# Shaping a minibinder for a STAS/SEC14 domain protein

The target is a STAS/SEC14 domain-containing protein from Flavobacteriaceae, and the sequence used here may be one domain of it.

Target sequence: MTSHLNRKLIKRYQLSVGVVYIYENYAISEINEGIALSYENAKELLELGKAHYGKHTPFVFISNRKNSYSFNPTSHFKTIPVFPNLKGFAVVVYDSMNKEIAEMEQSFVNKPVNIFDNLDEAIIWVEKLIVSD

The starting minibinder, 72 residues long: MATRRERRAARRFQRLLRRALRRVFRRLRRDEPPPELLSSDDPEAKRRLERLFDREYLRVYREIEAEVEREQ

Computed backbone of the complex, before any changes:
Amino acid sequence: MTSHLNRKLIKRYQLSVGVVYIYENYAISEINEGIALSYENAKELLELGKAHYGKHTPFVFISNRKNSYSFNPTSHFKTIPVFPNLKGFAVVVYDSMNKEIAEMEQSFVNKPVNIFDNLDEAIIWVEKLIVSD
Amino acid sequence: MATRRERRAARRFQRLLRRALRRVFRRLRRDEPPPELLSSDDPEAKRRLERLFDREYLRVYREIEAEVEREQ
Repeated sequence: MTSHLNRKLIKRYQLSVGVVYIYENYAISEINEGIALSYENAKELLELGKAHYGKHTPFVFISNRKNSYSFNPTSHFKTIPVFPNLKGFAVVVYDSMNKEIAEMEQSFVNKPVNIFDNLDEAIIWVEKLIVSD
Repeated sequence: MATRRERRAARRFQRLLRRALRRVFRRLRRDEPPPELLSSDDPEAKRRLERLFDREYLRVYREIEAEVEREQ
């Protein structure tokens, strides 16, 4: 009997930069329109990841890019190693510019990365990464 | 608490920055590092990519920052 991914929301956080939805083995971020993510204002996201997943609970991070914001993709070189338990990085995009940016971003992430045009497909991918093994 | 004018300026900054970064990445893919450097899992290759891109990112960021400041 194959277990299913737990899709029950644990907690919703309203941060200065956006909203984060925490699930047992995945987190979904939705950054606000016009934000330039920096090390300083991304700390809140990092702390949520540490608090809920530590260094051992496997999880996938889903960036649901409903809004236009920016960040320096080299930040991934510094933030990804914080989470040895990160199993994948999903990016959900709704336009061609954000899709192209997400494709560039793949070069900066040494974990499995996939790009989707809807959130449901991203969560199906989470299930493959977390449950299948 | 950001004003309406401040929010518009931030959105304009973000559009300009994203477009400029896309051009930088396209140029790096074409000219500077070999394509395999961009797709390499080698930590040294990643550090080289980081140095190249951070240099370009900082340059672009400061140019746009100055442009937006002049408009205010």

The site on the target combines helices and loops. Its helices display hydrophobic side chains, including Phe77, Met97, Ile101, Met104 and Phe108, alongside the charged Lys78, Glu100 and Glu105. Its loops supply Glu33 and the stretch from Ser68 to Asn72.

All structures and binding effects described here are computed, and none is measured. Each step modifies the working design, the best one so far, and is compared with it.

## Step 1: Leu21Tyr

The starting binder cannot be placed confidently on the target, so Leu21, in its first helix, has no assignable partners. What does tyrosine do here?

Prediction: The variant ranks higher and becomes the working design. Tyr21 rests against the target's Asn72 and Pro73. Its broad ring probably offers a better docking surface, as aromatic rings often pair well with proline.

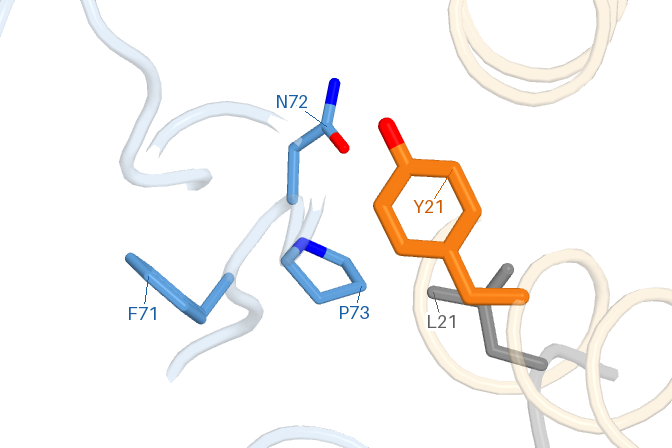
Leu21Tyr beside target Phe71, Asn72 and Pro73, with the old side chain in gray, the new one in orange and target residues in blue. Dashes in these pictures mark polar contacts in a single prediction; the discussion ignores those that don't recur across predictions.

## Step 2: Gln14Phe

The binder's Gln14, also in helix 1, lies along target Ser68, Tyr69 and Ser70. How does phenylalanine fare there?

Prediction: Predicted binding is greatly reduced, and Gln14 stays. The binder no longer has a reliable placement, suggesting that a rigid, nonpolar ring fits poorly against this polar loop.

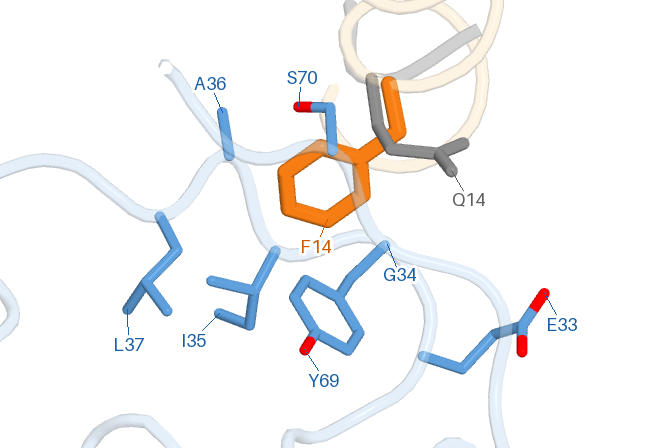
Gln14Phe laid onto the earlier pose, near target Glu33 to Leu37, Tyr69 and Ser70.

## Step 3: Phe13Arg + Pro34Leu + Ser39Glu

In binder helix 1, Phe13 touches target Ala36. In helix 2, Pro34 has no lasting contact and Ser39 grazes target Ser107. What happens when all three change?

Prediction: This design is predicted to bind more tightly, and all three changes carry forward. Arg13 forms a salt bridge with target Glu33, while Leu34 and Glu39 have no stable partners. The pose shifts: binder Gln14 leaves target Tyr69 and Ser70 for Met97, Ile101 and a hydrogen bond to Asn98, a bond that binder Arg18 loses. The new charge pair may help, but no change is isolated.

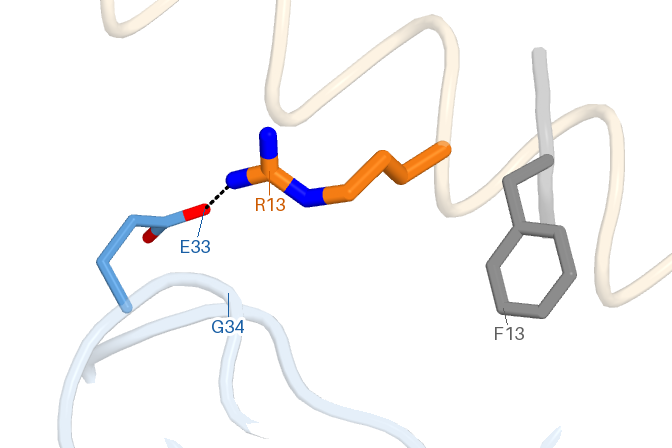
Phe13Arg near target Glu33 and Gly34, with the old binder laid onto the new pose.

## Step 4: Arg15Phe + Leu17Met + Phe53Tyr

From binder helix 1, Arg15 meets target Met97, and Leu17 meets Ser70 and Ile101. From helix 3, Phe53 covers target Asn72, Pro73, Thr74 and Phe108. How do the replacements compare?

Prediction: They come out behind and are dropped. Phe15 has no lasting contact, Met17 keeps only Ser70, and Tyr53 keeps only Asn72 and Pro73. Binder Arg18 gains a salt bridge to target Asp95, but the lost hydrophobic packing plausibly matters more.

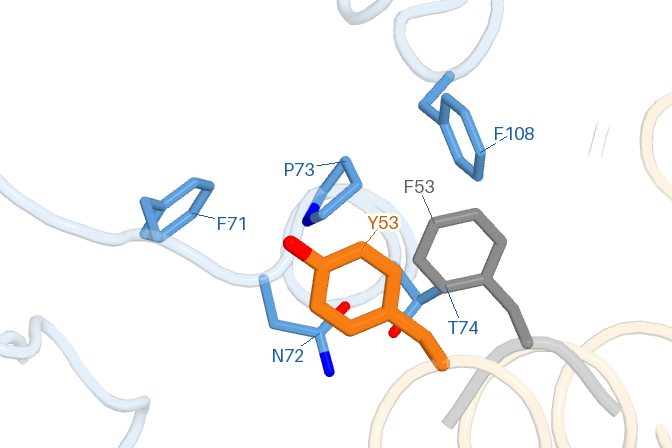
Phe53Tyr among target Phe71 to Thr74 and Phe108.

## Step 5: Gln14Leu + Glu50Thr + Phe53Asn

Binder Gln14 hydrogen-bonds to target Asn98. In helix 3, Glu50 touches target Thr74 and pairs with Lys78, while Phe53 reaches target Pro73 and Phe108. What follows from replacing them together?

Prediction: The variant ranks far lower and is set aside. No dependable pose emerges. Removing a hydrogen bond, a salt bridge and an aromatic contact at once may be too much, though their shares cannot be separated.

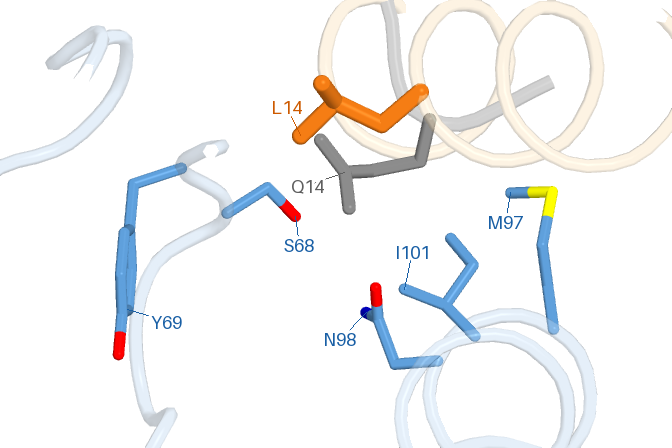
Gln14Leu laid onto the earlier pose, near target Ser68, Met97, Asn98 and Ile101.

## Step 6: Tyr57Leu

Tyr57, in binder helix 3, only brushes target Ser70. Does leucine make a difference?

Prediction: A weaker binder is expected, so tyrosine remains. Leu57 makes no persistent contact, and the pose shifts, taking binder Gln14 away from target Met97, Asn98 and Ile101. Tyrosine may help position the binder despite touching so little.

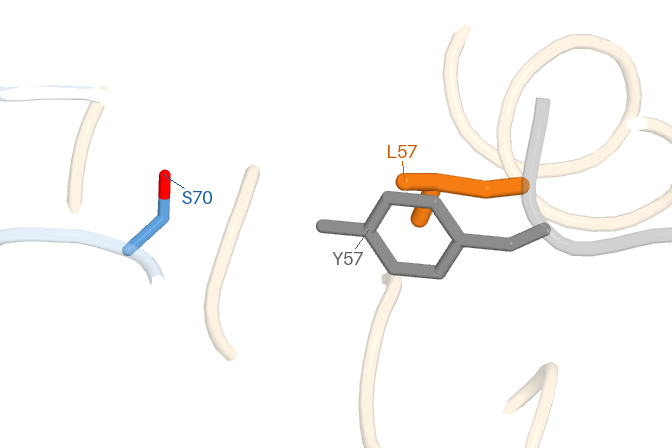
Tyr57Leu with target Ser70.

## Step 7: Gln14Thr + Arg18Ile + Arg22Glu

Along binder helix 1, Gln14 bonds to target Asn98, and Arg18 and Arg22 both form salt bridges with target Glu100. What if the first two become branched and the third acidic?

Prediction: Binding is predicted to be much weaker, and none of the changes is kept. Thr14 hydrogen-bonds to the backbone of target Gly34, and Ile18 touches target Met97 and Ile101. Glu22 sits close to target Glu100, so repulsion is a likely contributor, although it is not tested alone.

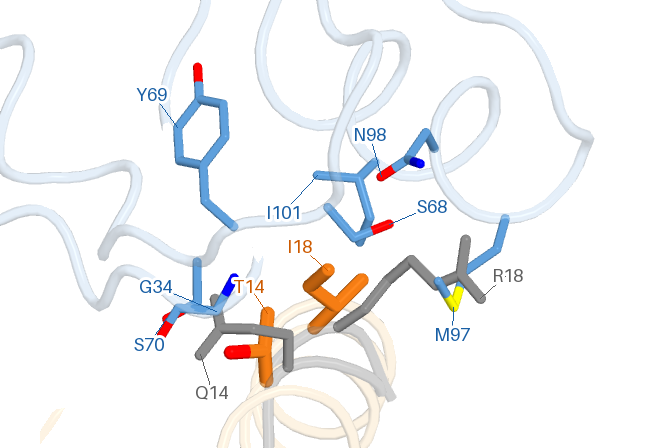
Gln14Thr + Arg18Ile near target Gly34, Ser68, Met97 and Ile101, with the old binder laid onto the new pose.

## Step 8: Leu49Val

Leu49, in binder helix 3, contacts the rings of target Phe77 and Phe108. How does the smaller valine do?

Prediction: It ranks lower, and leucine stays. Val49 keeps Phe77 but loses Phe108, probably because it is too short to span both rings.

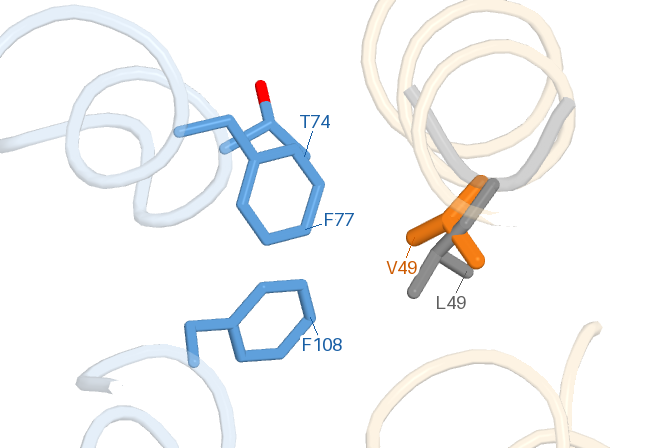
Leu49Val beside target Thr74, Phe77 and Phe108.

## Step 9: Gln14Ile + Glu50Ala + Phe53Leu

The binder's Gln14, Glu50 and Phe53 engage target Asn98, Lys78 and the patch around Pro73, respectively. What do aliphatic side chains do in their place?

Prediction: The design falls far behind in the prediction and is discarded. It cannot be positioned with confidence. The new side chains cannot supply the hydrogen bond or salt bridge, which may be part of the reason.

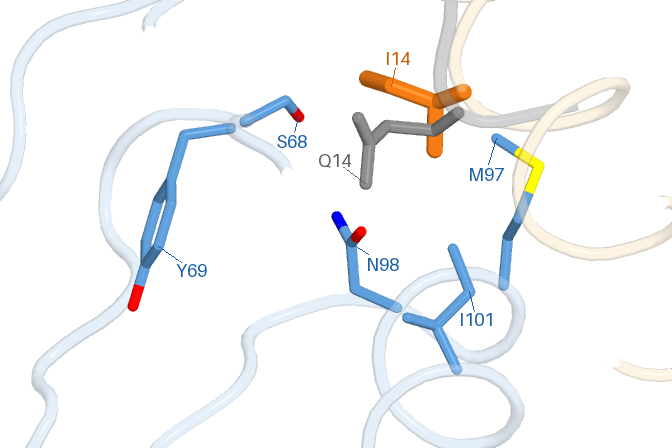
Gln14Ile laid onto the earlier pose, near target Ser68, Met97, Asn98 and Ile101.

## Step 10: Arg18Leu

Binder Arg18 lies across target Met97, Glu100 and Ile101, forming a salt bridge with Glu100. What is the effect of an uncharged leucine?

Prediction: Predicted binding is greatly improved, and this becomes the working design. Leu18 nestles against Glu100 and Ile101. A compact hydrophobic side chain probably suits Ile101 better, and the lost salt bridge may cost little because binder Arg22 still pairs with Glu100.

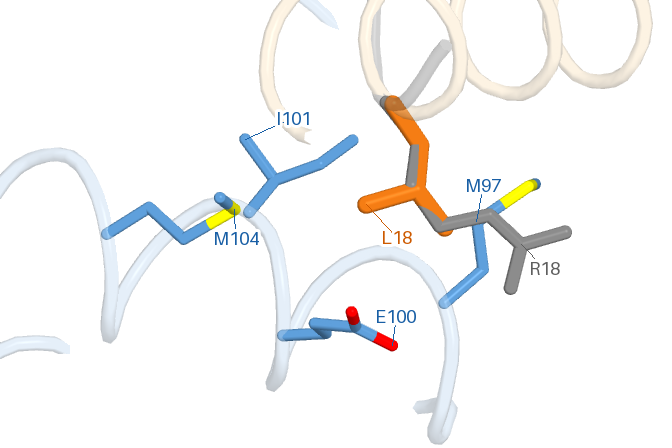
Arg18Leu among target Met97, Glu100, Ile101 and Met104.

## Step 11: Leu17Asp + Lys46Met + Leu58Arg

Binder Leu17 touches target Ser70 and Ile101. In helix 3, Lys46 leans on target Phe77, and Leu58 has no regular partner. How does this trio of changes fare?

Prediction: It ranks much lower and is not kept. Asp17 only skims Ser70, Met46 hardly reaches Phe77, and Arg58 finds no lasting contact. Binder Tyr21 also loses target Ile101 and its hydrogen bond to Glu105, suggesting a broadly loosened interface.

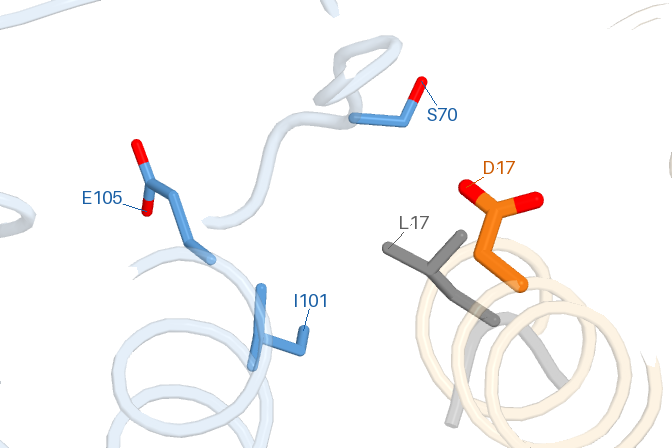
Leu17Asp near target Ser70, Ile101 and Glu105.

## Step 12: Lys46Met

What if only binder Lys46, which rests on target Phe77, becomes methionine?

Prediction: A much weaker binder is expected, so lysine is retained. Met46 still touches Phe77, but binder Leu17 loses target Ile101 and binder Tyr21 loses target Glu105. Lysine's charge may matter, though the local contacts do not explain so large an effect.

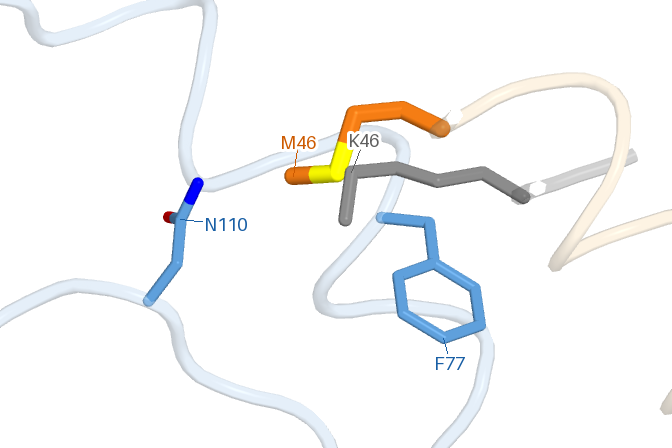
Lys46Met beside target Phe77 and Asn110.

## Step 13: Val24Ala + Phe25Leu + Lys46Met

In binder helix 1, Val24 has no sustained contact and Phe25 sits against target Met104 and Phe108. What if both shrink while Lys46, against target Phe77, becomes methionine?

Prediction: Predicted binding drops sharply, and the working design stands. Leu25 and Met46 keep those partners and Ala24 gains none, but binder Leu17 and Tyr21 lose target Ile101. Given step 12, Lys46Met could account for much of this.

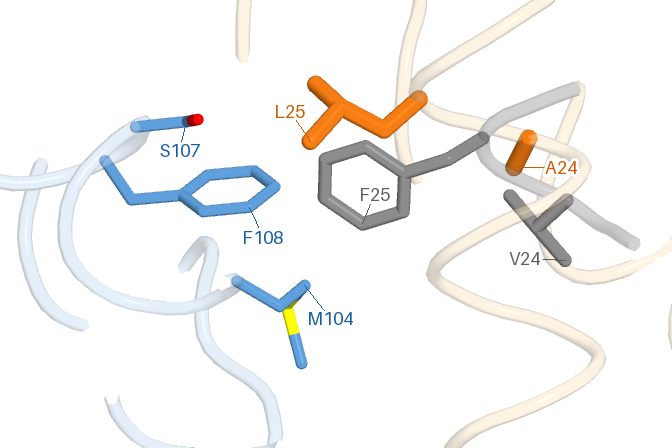
Val24Ala + Phe25Leu with target Met104, Ser107 and Phe108.

## Step 14: Phe25Leu

Binder Phe25 presents its ring to target Met104 and Phe108. How does leucine compare as the sole change?

Prediction: It comes out behind, and Phe25 stays. Leu25 reaches the same partners, yet binder Leu17 and Tyr21 again lose target Ile101. The larger ring may help seat helix 1.

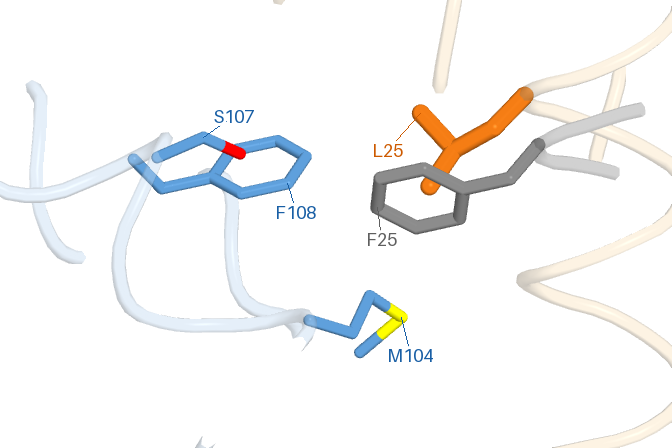
Phe25Leu beside target Met104, Ser107 and Phe108.

## Step 15: Arg4Pro

Arg4, near the start of binder helix 1, has no consistent target contact. What does proline do?

Prediction: Predicted binding is essentially unchanged, and the change is not adopted. Pro4 has no regular partner either. Proline disrupts helices, but is probably tolerated this close to the beginning of one.

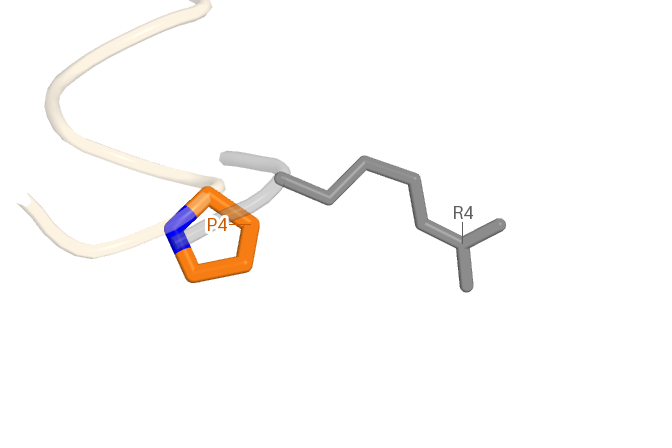
Arg4Pro, with no target residue close enough to draw.

## Step 16: Val24Ala + Phe25Leu + Arg29Asn

Of these binder helix 1 residues, only Phe25 steadily touches the target, at Met104 and Phe108. What comes of shortening all three?

Prediction: The variant is predicted to bind more weakly and is dropped. None of the new residues holds a contact, and binder Tyr21 loses its hydrogen bond to the backbone of target Phe71. Losing the Phe25 ring is a plausible contributor.

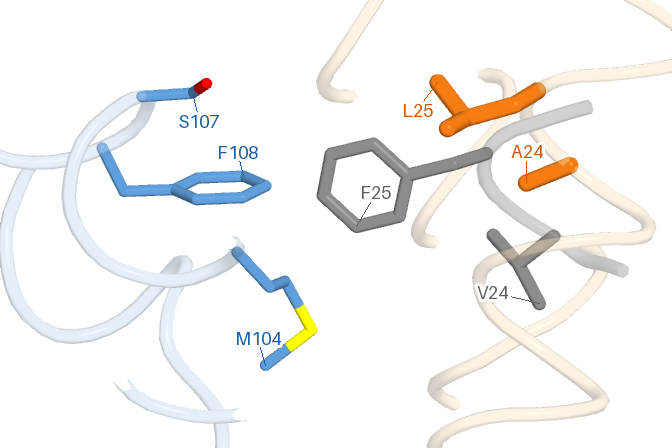
Val24Ala + Phe25Leu shown with target Met104, Ser107 and Phe108.

## Step 17: Arg5Leu + Leu17Asp + Phe25Leu

In binder helix 1, Arg5 has no stable partner, Leu17 meets target Ser70 and Ile101, and Phe25 meets target Met104 and Phe108. Where does this combination land?

Prediction: It ranks about level with the working design, which stays. Leu5 makes no lasting contact, Asp17 grazes Ser70, and Leu25 keeps both partners. Binder Tyr21 loses target Ile101 and Glu105, so the contacts do not explain why the ranking holds.

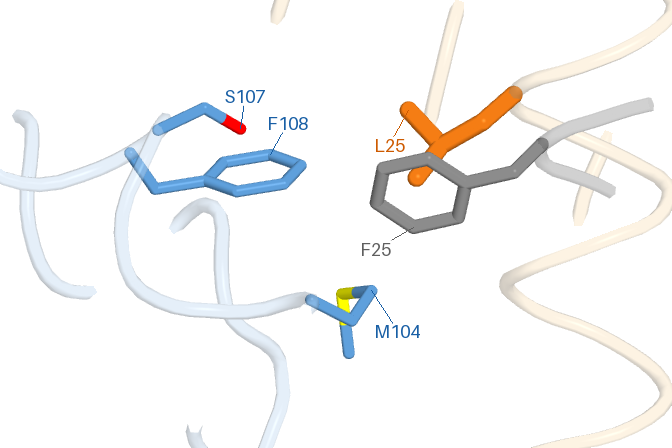
Phe25Leu near target Met104, Ser107 and Phe108.

## Step 18: Leu17Asp

Binder Leu17 spans target Ser70 and Ile101. What does aspartate do on its own?

Prediction: Predicted binding is reduced, and leucine is kept. Asp17 scarcely reaches Ser70 and loses Ile101, while binder Tyr21 loses target Ile101 and Glu105. A short, charged side chain probably suits Ile101 poorly, although step 17 suggests the cost depends on the surrounding sequence.

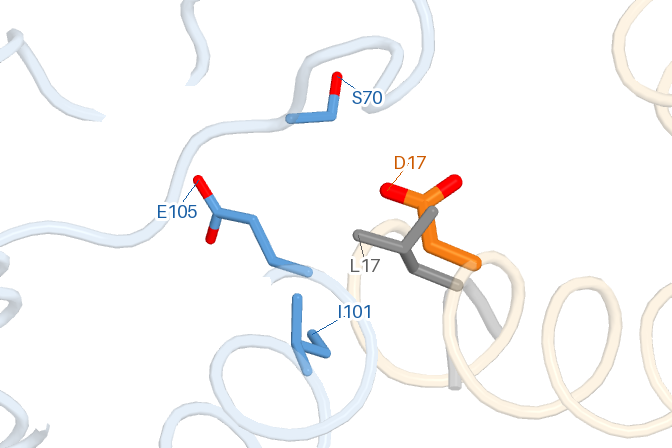
Leu17Asp with target Ser70, Ile101 and Glu105.

## The resulting design

The best design overall comes from step 10 and carries Phe13Arg + Arg18Leu + Leu21Tyr + Pro34Leu + Ser39Glu. It ranks far higher than the start and has a confidently predicted interface.

Final sequence: MATRRERRAARRRQRLLLRAYRRVFRRLRRDEPLPELLESDDPEAKRRLERLFDREYLRVYREIEAEVEREQ

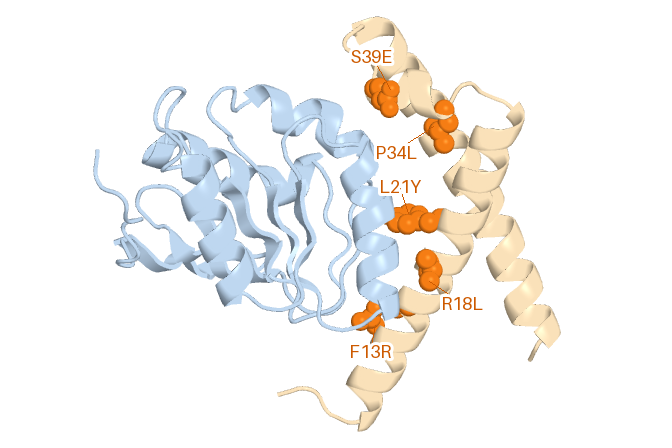
The whole final complex, with the target in pale blue, the binder in pale orange and side chains that differ from the start as orange spheres.

## What this target wants from a binder

The predictions favor a first helix with a hydrophobic face: Leu17 and Leu18 against target Ile101, and Phe25 against target Met104 and Phe108. Between them, Tyr21 combines packing with hydrogen bonds to target Glu105 and the Phe71 backbone. Tyr21 and Leu18 are the gains supported by single changes.

Around that face, the favored design has matched polar partners: Arg13 for target Glu33, Gln14 for target Asn98, and Arg22 for target Glu100. On helix 3, the predictions favor Lys46 and Leu49 at target Phe77, and Tyr57 at the edge. Binder Glu50 pairs with target Lys78 and binder Phe53 covers target Pro73 and Phe108, though both are varied only in combinations. Binder Asp54, never varied, hydrogen-bonds to target Asn72 and Thr74.

The predictions generally disfavor nonpolar replacements at binder position 14, smaller side chains at 25, 49 and 57, methionine at 46, and negative charge at 17 or, less certainly, 22. They also favor preserving the packing around target Ile101, which can be lost even when a changed residue keeps all its own partners.